Researcher: The starting design is a 69-residue minibinder against a DUF309 domain-containing protein from Cyanophyceae, possibly a single domain of it.

Target: MPQEFWRGIEEFNREEFYACHDTLEAIWMEAGEPQRSFYQGILQISVGLYHLSDRNWRGAVVLLGEGISKLAYYQPDYLEIDIENLLGQTSQLLKALQEAGPEKITDFSDGKIEKPKIVRIDD

Starting design: GFEELKKILKEALEEILSSSSSKEEKLEKIKELAKKIKKIAKEKGFTPQEEFEFYLLFFKYIDKAEEQQ

Folding the sequences together gives this model.
Amino acid sequence: MPQEFWRGIEEFNREEFYACHDTLEAIWMEAGEPQRSFYQGILQISVGLYHLSDRNWRGAVVLLGEGISKLAYYQPDYLEIDIENLLGQTSQLLKALQEAGPEKITDFSDGKIEKPKIVRIDD
Amino acid sequence: GFEELKKILKEALEEILSSSSSKEEKLEKIKELAKKIKKIAKEKGFTPQEEFEFYLLFFKYIDKAEEQQ
């Protein structure tokens, strides 16, 4: 994997979701399948988490759901990423958002909830 | 402004999708359009929120183009 990919993952895990998107978008633009859809799924989760931090409930729900659907085909792991773990965390967050509704979006403000983390699998 | 550009972008994406181009050519045109919109967003000072509204459209149209035969 390119060094830029791992920088994007580090940015994701530091909750720097705009930066993560910029870094991974550049890779996604030049990618072919099967890796392009993988990058797109990660991008959609990152943009969704950015919308969550911006209190945009609908943007968060739509993009988190689409990202989960896109990445489902890469389970349990892909390119040294634990996909099953990421989707488990993201699905739990999405379910909580859907159950709370847009009126309770501030319950998901930064520091009030644990955001998904991307776990690298070492061999 | 932002709303006018968003309308122009959606129209351009519909034209790309409905064209006689191959699936691969459509995908390339959509990606090139995304690069242009990113540059315009910087020049116009659009917020990250506004920029990310464009990506909702791009992801939608990428998926639509991939579904074509």
């Amino acid at each position: 994997m390119p060094q830029e990919f791992w920088r994007g993952i580090e940015e994701f895990n530091r909750e720097e979701f705009y930066a993560c998107h910029d870094t991974l978008e550049a890779i996604w633009m030049e990618a072919g399948e099967p890796q392009r859809s993988f990058y797109q799924g990660i991008l959609q989760i990152s943009v969704g988490l950015y919308h969550l931090s911006d209190r945009n409930w609908r943007g968060a729900v739509v993009l988190l759901g689409e990202g989960i659907s896109k990445l489902a085909y890469y389970q349990p792991d892909y390119l040294e990423i634990d996909i099953e773990n990421l989707l488990g965390q993201t699905s739990q967050l999405l379910k909580a958002l859907q159950e709370a509704g847009p009126e309770k979006i501030t319950d998901f403000s930064d520091g009030k909830i644990e955001k998904p983390k991307i776990v690298r699998i070492d061999d | 402004g932002f709303e006018e550009l968003k309308k122009i972008l959606k129209e351009a994406l519909e034209e790309i999708l409905s064209s006689s181009s191959s699936k691969e050519e459509k995908l390339e045109k959509i990606k090139e359009l995304a690069k242009k919109i990113k540059k315009i967003a910087k020049e116009k000072g659009f917020t990250p929120q506004e920029e990310f509204e464009f990506y909702l459209l791009f992801f939608k149209y990428i998926d639509k183009a991939e579904e074509q035969q």

How does it sit?

Modeller: Its second and third helices lie against a mostly helical site. From the second, K31 and K35 rest on target M29, while K35 and K38 form salt bridges with target acids. From the third, F52 sits among target Y18, H21, V47 and Y50, L56 meets target L63, and F59 lies against target W28, Q40 and Q44. The structures and binding effects here, however believable, are all computed rather than measured.

Researcher: The first trial changes F to T at position 52 and F to L at position 59. What happens?

Modeller: Computed binding goes down, and no reliable pose emerges. Both substitutions shrink aromatic side chains that lie against the target, which probably costs packing, but their effects cannot be separated. The starting design remains the reference, the best so far.

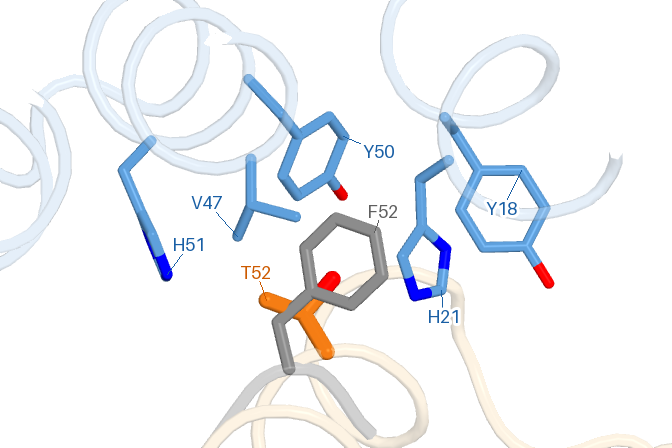
F to T at position 52 near target Y18, H21, V47 and Y50, with the old side chain gray, the new one orange and target residues blue. These views use one predicted model apiece and draw its polar contacts as dashes; a bond that most other predictions lack is treated as absent in the text.

Researcher: What about Q to M at position 49?

Modeller: Predicted affinity is essentially unchanged. Glutamine hydrogen-bonds to target D54, whereas methionine lies against target Y50, H51, D54 and N56. The broader packing may just offset the lost bond. Q49 stays.

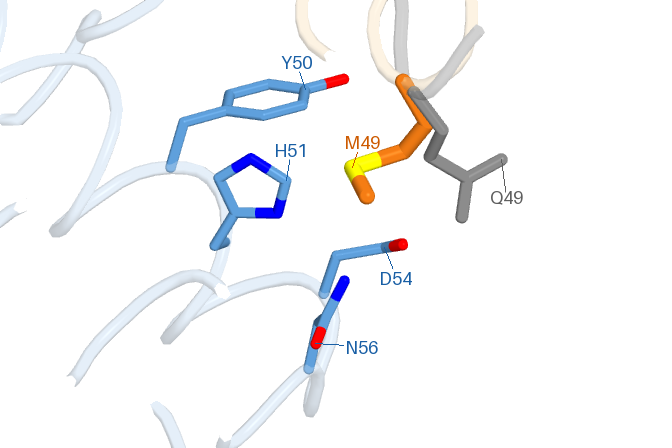
Q to M at position 49, with target Y50, H51, D54 and N56.

Researcher: And F to Y at position 52, alone?

Modeller: Predicted affinity is lower, and the pose is too uncertain to read contacts from. Tyrosine adds only a hydroxyl, so I infer that the pocket around target V47 and Y50 lacks room or a partner for it.

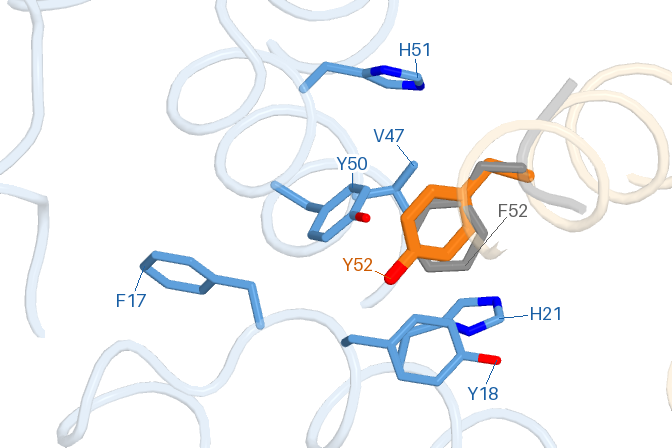
F to Y at position 52, with target Y18, H21, V47 and Y50.

Researcher: How does F to W at position 59 fare?

Modeller: Computed binding goes up. The tryptophan keeps contact with target Q40 and Q44, gives up W28, and reaches L43, V47 and L63. Its larger ring seems to cover hydrophobic surface that phenylalanine leaves unused. This design becomes the reference.

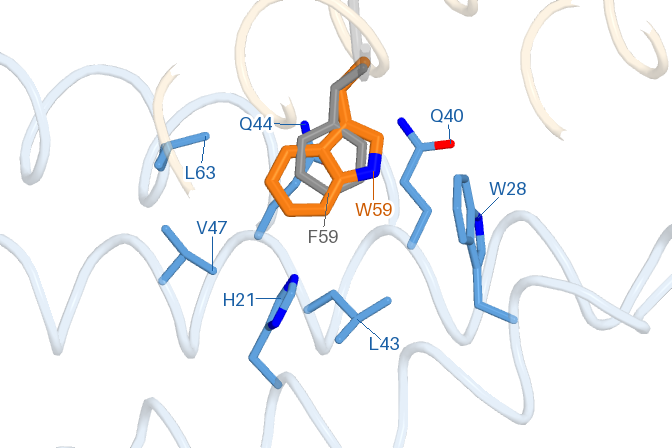
F to W at position 59, with target W28, Q40, L43, Q44, V47 and L63.

Researcher: Next is K to R at position 38, in the second helix.

Modeller: Predicted affinity is higher, and R38 is carried forward. Lysine bridges to target D22 and E25. Arginine keeps the D22 salt bridge, adds a hydrogen bond to that residue's backbone and rests on target M29. Its broad guanidinium group may suit this double grip. Binder Y55 also gains contact with target M29, and binder W59 with target W28.

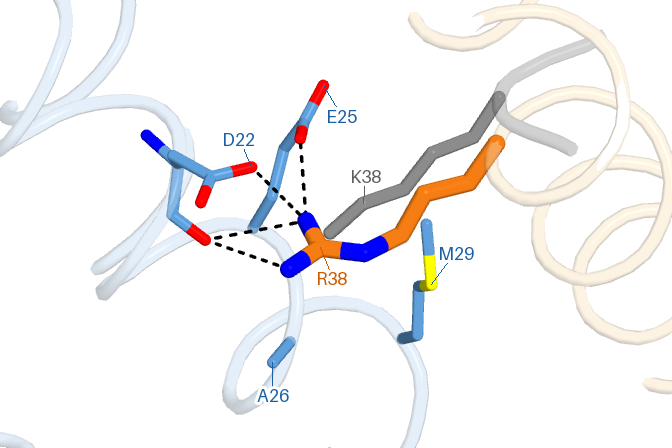
K to R at position 38, with target D22, E25 and M29.

Researcher: Suppose we combine K to R at position 31 with K to Y at position 35.

Modeller: Computed binding drops, so both lysines stay. R31 exchanges a backbone hydrogen bond to target A31 for one to M29, but comes near the positive target R36. Y35 has only a hydrogen bond to target E30, where lysine has a salt bridge. Either change could be costly.

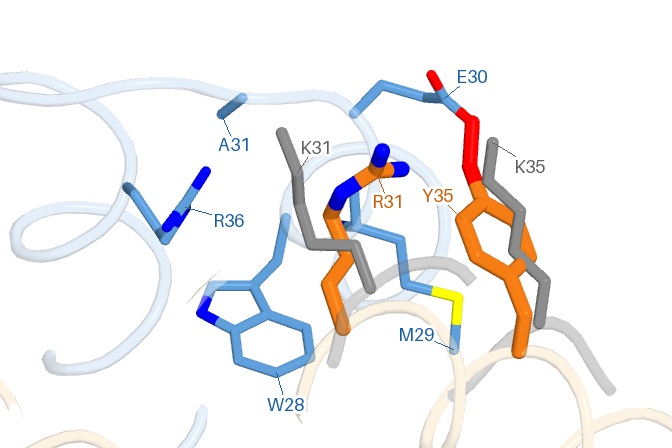
K to R at position 31 and K to Y at position 35, with target M29, E30, A31 and R36.

Researcher: What does E to V at position 51 do?

Modeller: Computed binding holds steady. Glutamate leans on target Y18 and hydrogen-bonds to it, while valine only grazes Y18 and H21. Those contacts appear dispensable, or removing a negative charge near target D22 compensates. The reference keeps E51.

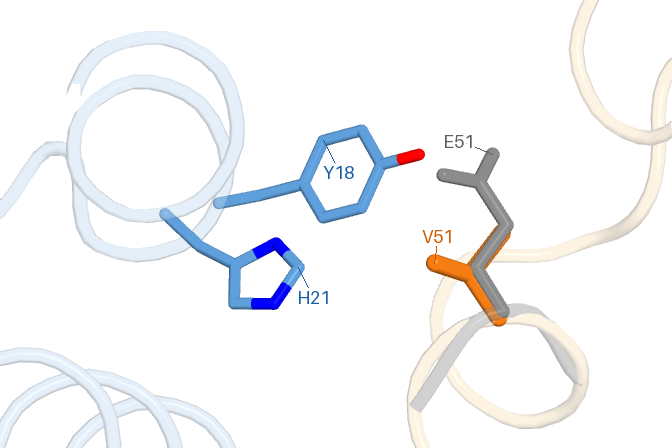
E to V at position 51, with target Y18 and H21.

Researcher: And A to G at position 34, together with Y to F at position 55?

Modeller: Predicted affinity is about the same, and neither is adopted. Position 34 hardly reaches the target either way. The ring at 55 stays against target E25 and M29, trading H21 for W28, which suggests that its hydroxyl is not essential.

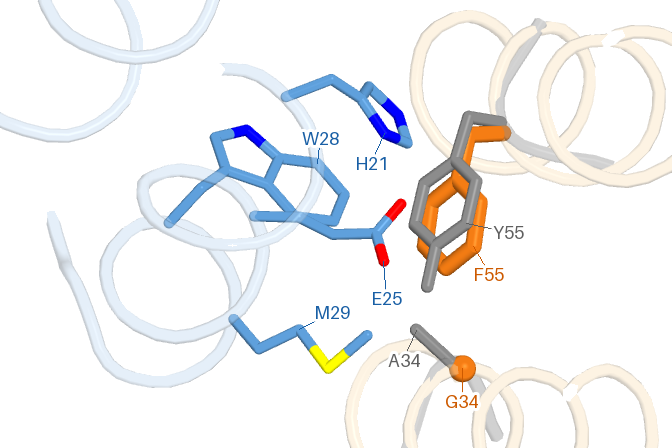
Y to F at position 55 and A to G at position 34, with target H21, E25, W28 and M29.

Researcher: What about K to Y at position 35 by itself?

Modeller: Predicted affinity is lower. Tyrosine still rests on target M29, but the salt bridge to target E30 is gone, the likely cost in this setting. This substitution could therefore account for the earlier drop alongside R31.

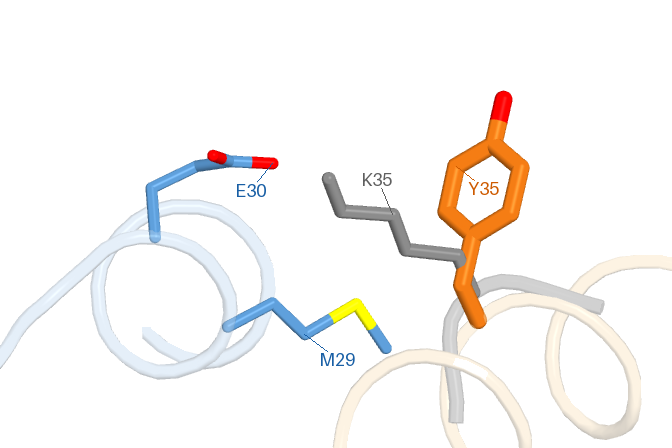
K to Y at position 35, with target M29 and E30.

Researcher: Now take K to L at position 31 with I to K at position 62.

Modeller: Computed binding rises, and both enter the reference. L31 leaves target M29 and A31 to lie against W28. K62 keeps isoleucine's contact with target W28 and adds a salt bridge to E33 and hydrogen bonds to S37 and Q40, despite the nearby positive R36 and K70. Lysine plausibly offers both a greasy stem and a charged tip. Binder W59 also gains a hydrogen bond to target E25. Neither substitution can take the credit alone.

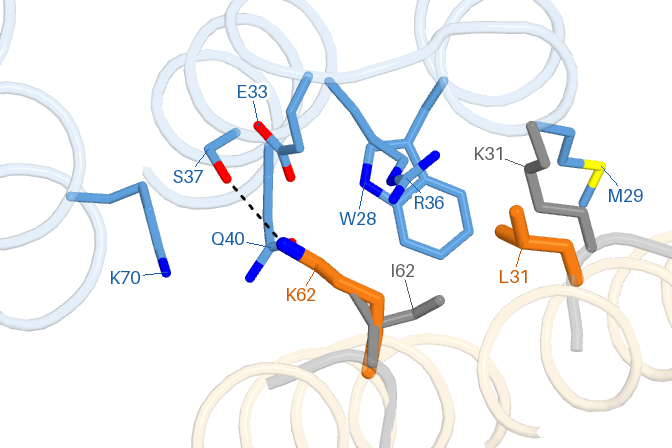
I to K at position 62 and K to L at position 31, with target W28, E33, R36, S37, Q40 and K70.

Researcher: How about L to Y at position 56?

Modeller: Predicted affinity is higher, making this the new reference. Tyrosine preserves leucine's packing on target L63 and extends to target E66, which it both touches and hydrogen-bonds. Binder K60 gains a salt bridge to that same glutamate. A ring with a polar tip seems well matched to this border between hydrophobic and charged surface.

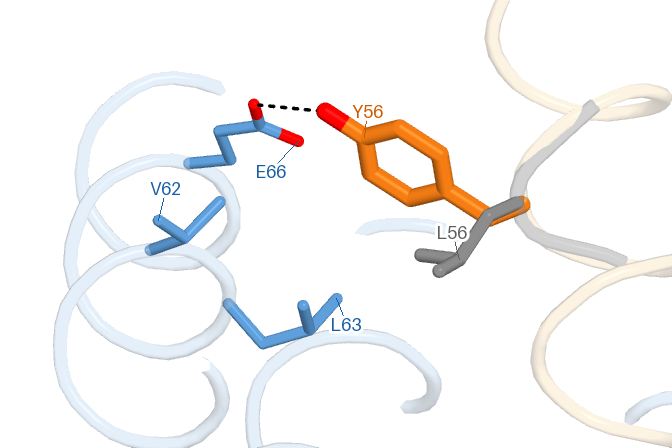
L to Y at position 56, with target V62, L63 and E66.

Researcher: This trial pairs K to Y at position 35 with E to N at position 66 of the binder.

Modeller: Computed binding hardly moves, so the reference stands. Y35 loses the bridge to target E30 and only brushes M29, while N66 removes a negative charge near target E33. Relief of that repulsion may balance the loss, though the reference has also changed since Y35 was tried alone.

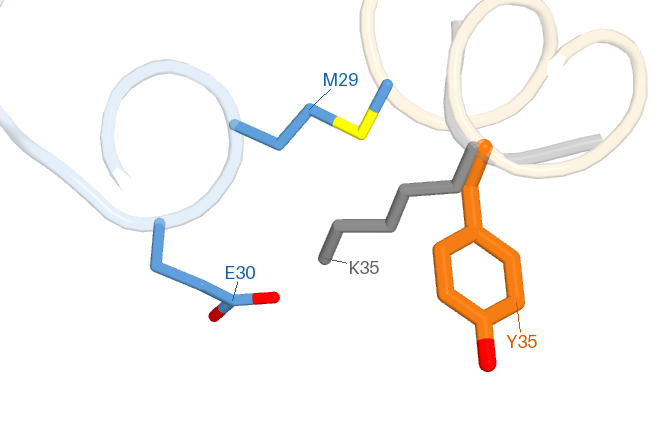
K to Y at position 35, with target M29 and E30.

Researcher: What follows from A to G at position 34 plus P to W at position 48?

Modeller: Computed binding falls sharply. G34 still just brushes target M29. W48 meets target Y18 and Y50 as proline does, but binder Q49 loses its hydrogen bond to target D54, and binder E51 its packing on target Y18. Since G34 was tolerated in another pair, I suspect that the bulky tryptophan disturbs the start of the third helix, though it is not tested alone.

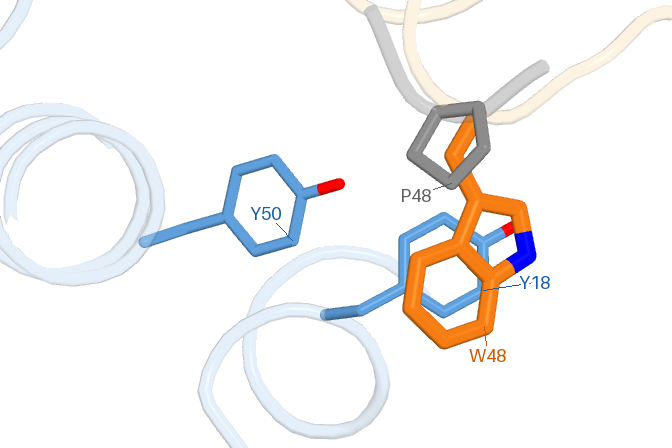
P to W at position 48, with target Y18 and Y50.

Researcher: And Q to N at position 49?

Modeller: Predicted affinity stays level, and glutamine is retained. The shorter amide keeps the hydrogen bond to target D54 and loses one to target Y50. With methionine also tolerated, this position looks permissive.

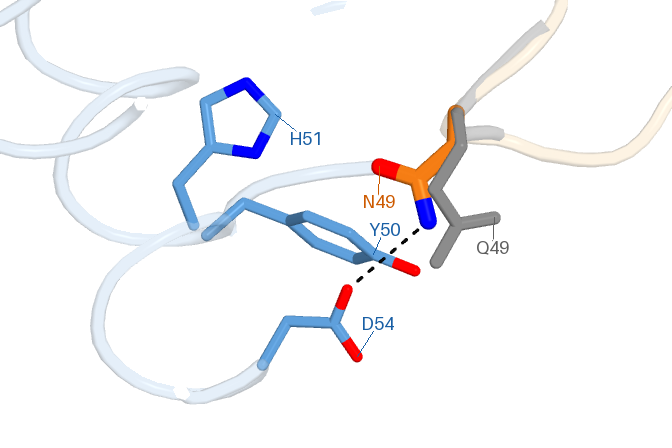
Q to N at position 49, with target Y50, H51 and D54.

Researcher: What about L to R at position 31?

Modeller: Computed binding goes down. Arginine trades leucine's contact with target W28 for M29 and brings a positive charge near target R36, as it did in the earlier pair. Repulsion and lost packing probably both count against it.

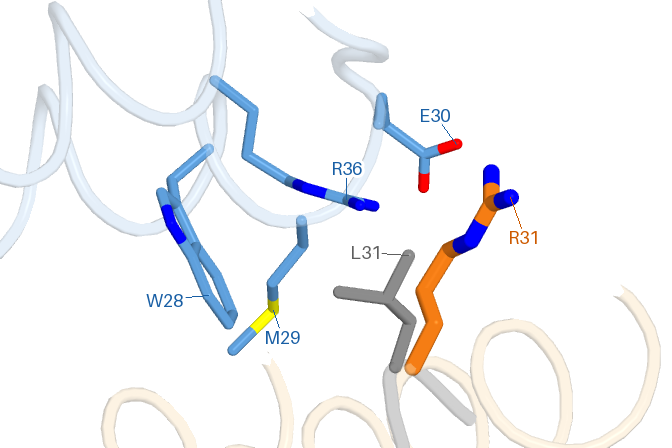
L to R at position 31, with target W28, M29 and R36.

Researcher: And R to L at position 38?

Modeller: Predicted affinity is much lower. Leucine still touches target M29, but cannot make the salt bridge or the backbone hydrogen bond to target D22. Farther off, binder Y56 loses its hold on target E66. Although binder K42 and Y55 gain polar contacts with target E25, this acidic patch seems to need a positive charge at 38.

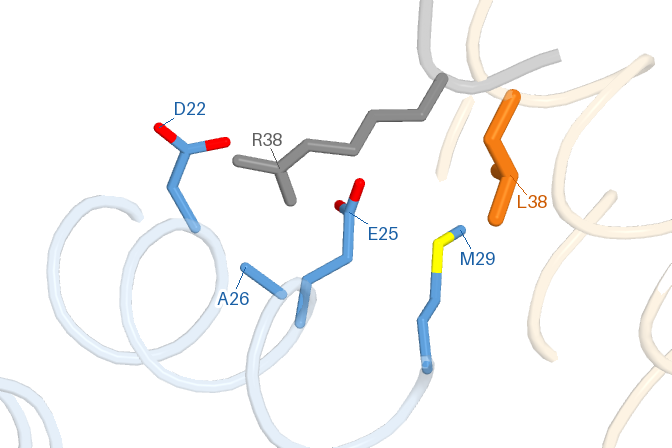
R to L at position 38, with target D22, E25 and M29.

Researcher: How does W to M at position 59 compare?

Modeller: Computed binding declines. In the reference, tryptophan spans target H21, E25, W28, Q40, L43, Q44 and L63 and hydrogen-bonds to E25. Methionine reaches only Q40 and Q44. As with phenylalanine, a smaller side chain appears to leave this broad hollow underfilled.

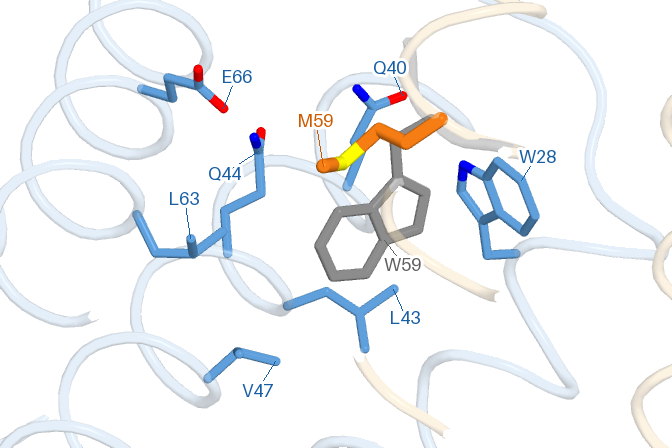
W to M at position 59, with target W28, Q40, L43, Q44 and L63.

Researcher: What does F to W at position 58 do?

Modeller: Predicted affinity is far lower. Phenylalanine scarcely meets target W28, whereas tryptophan lies against W28 and M29 and hydrogen-bonds to target E25. Binder K60 loses its bridge to target E66, but the contacts do not explain so large a drop.

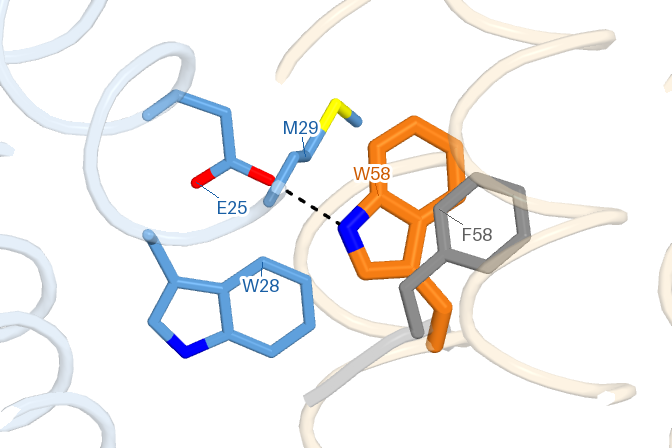
F to W at position 58, with target E25, W28 and M29.

Researcher: And A to L at position 34 with F to I at position 52?

Modeller: Computed binding goes down steeply. L34 packs against target W28 and M29, which alanine only grazes. I52 keeps target Y18, V47 and Y50 but loses H21, and binder Q49, E51 and K60 lose contacts too. Crowding at 34 or a poorer fit at 52 could be responsible.

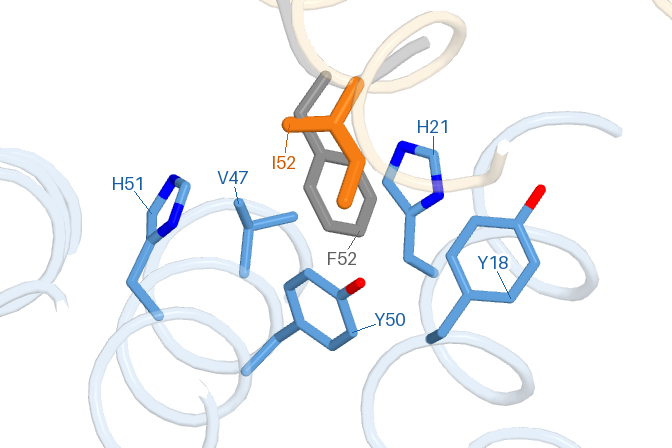
F to I at position 52, with target Y18, H21, V47 and Y50.

Researcher: Which design is best overall?

Modeller: The reference that arose from L to Y at position 56. It carries L31, R38, Y56, W59 and K62, its modelled interface is confident, and its predicted affinity is far higher than the starting design's.

Final design: GFEELKKILKEALEEILSSSSSKEEKLEKILELAKKIRKIAKEKGFTPQEEFEFYYLFWKYKDKAEEQQ

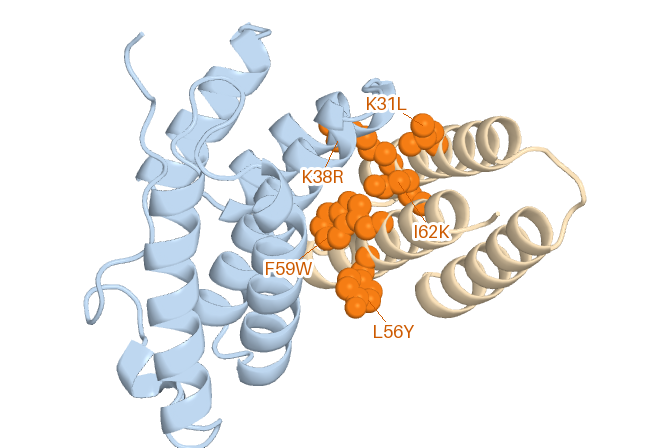
The final complex, with the target pale blue, the binder pale orange and side chains that differ from the start as orange spheres.

Researcher: So what does this target want from a binder?

Modeller: The predictions favor an aromatic core on the third helix: phenylalanine at 52 between target Y18, H21, V47 and Y50, tryptophan at 59 in the hollow by target L43 and Q44, and tyrosine at 56 reaching from target L63 to E66. Around it, they favor positive side chains facing target acids, above all arginine at 38 against D22, with lysine at 35 against E30. Leucine at 31 and lysine at 62, both on target W28, are favored as a pair. Positions 49 and 51 tolerate the changes tried.

They argue against removing the charge at 38, shrinking 59, adding a hydroxyl at 52, placing arginine at 31 near target R36, and putting tryptophan at 58. Extra bulk at 34 or 48 and smaller residues at 52 also look risky, although that evidence comes only from paired substitutions.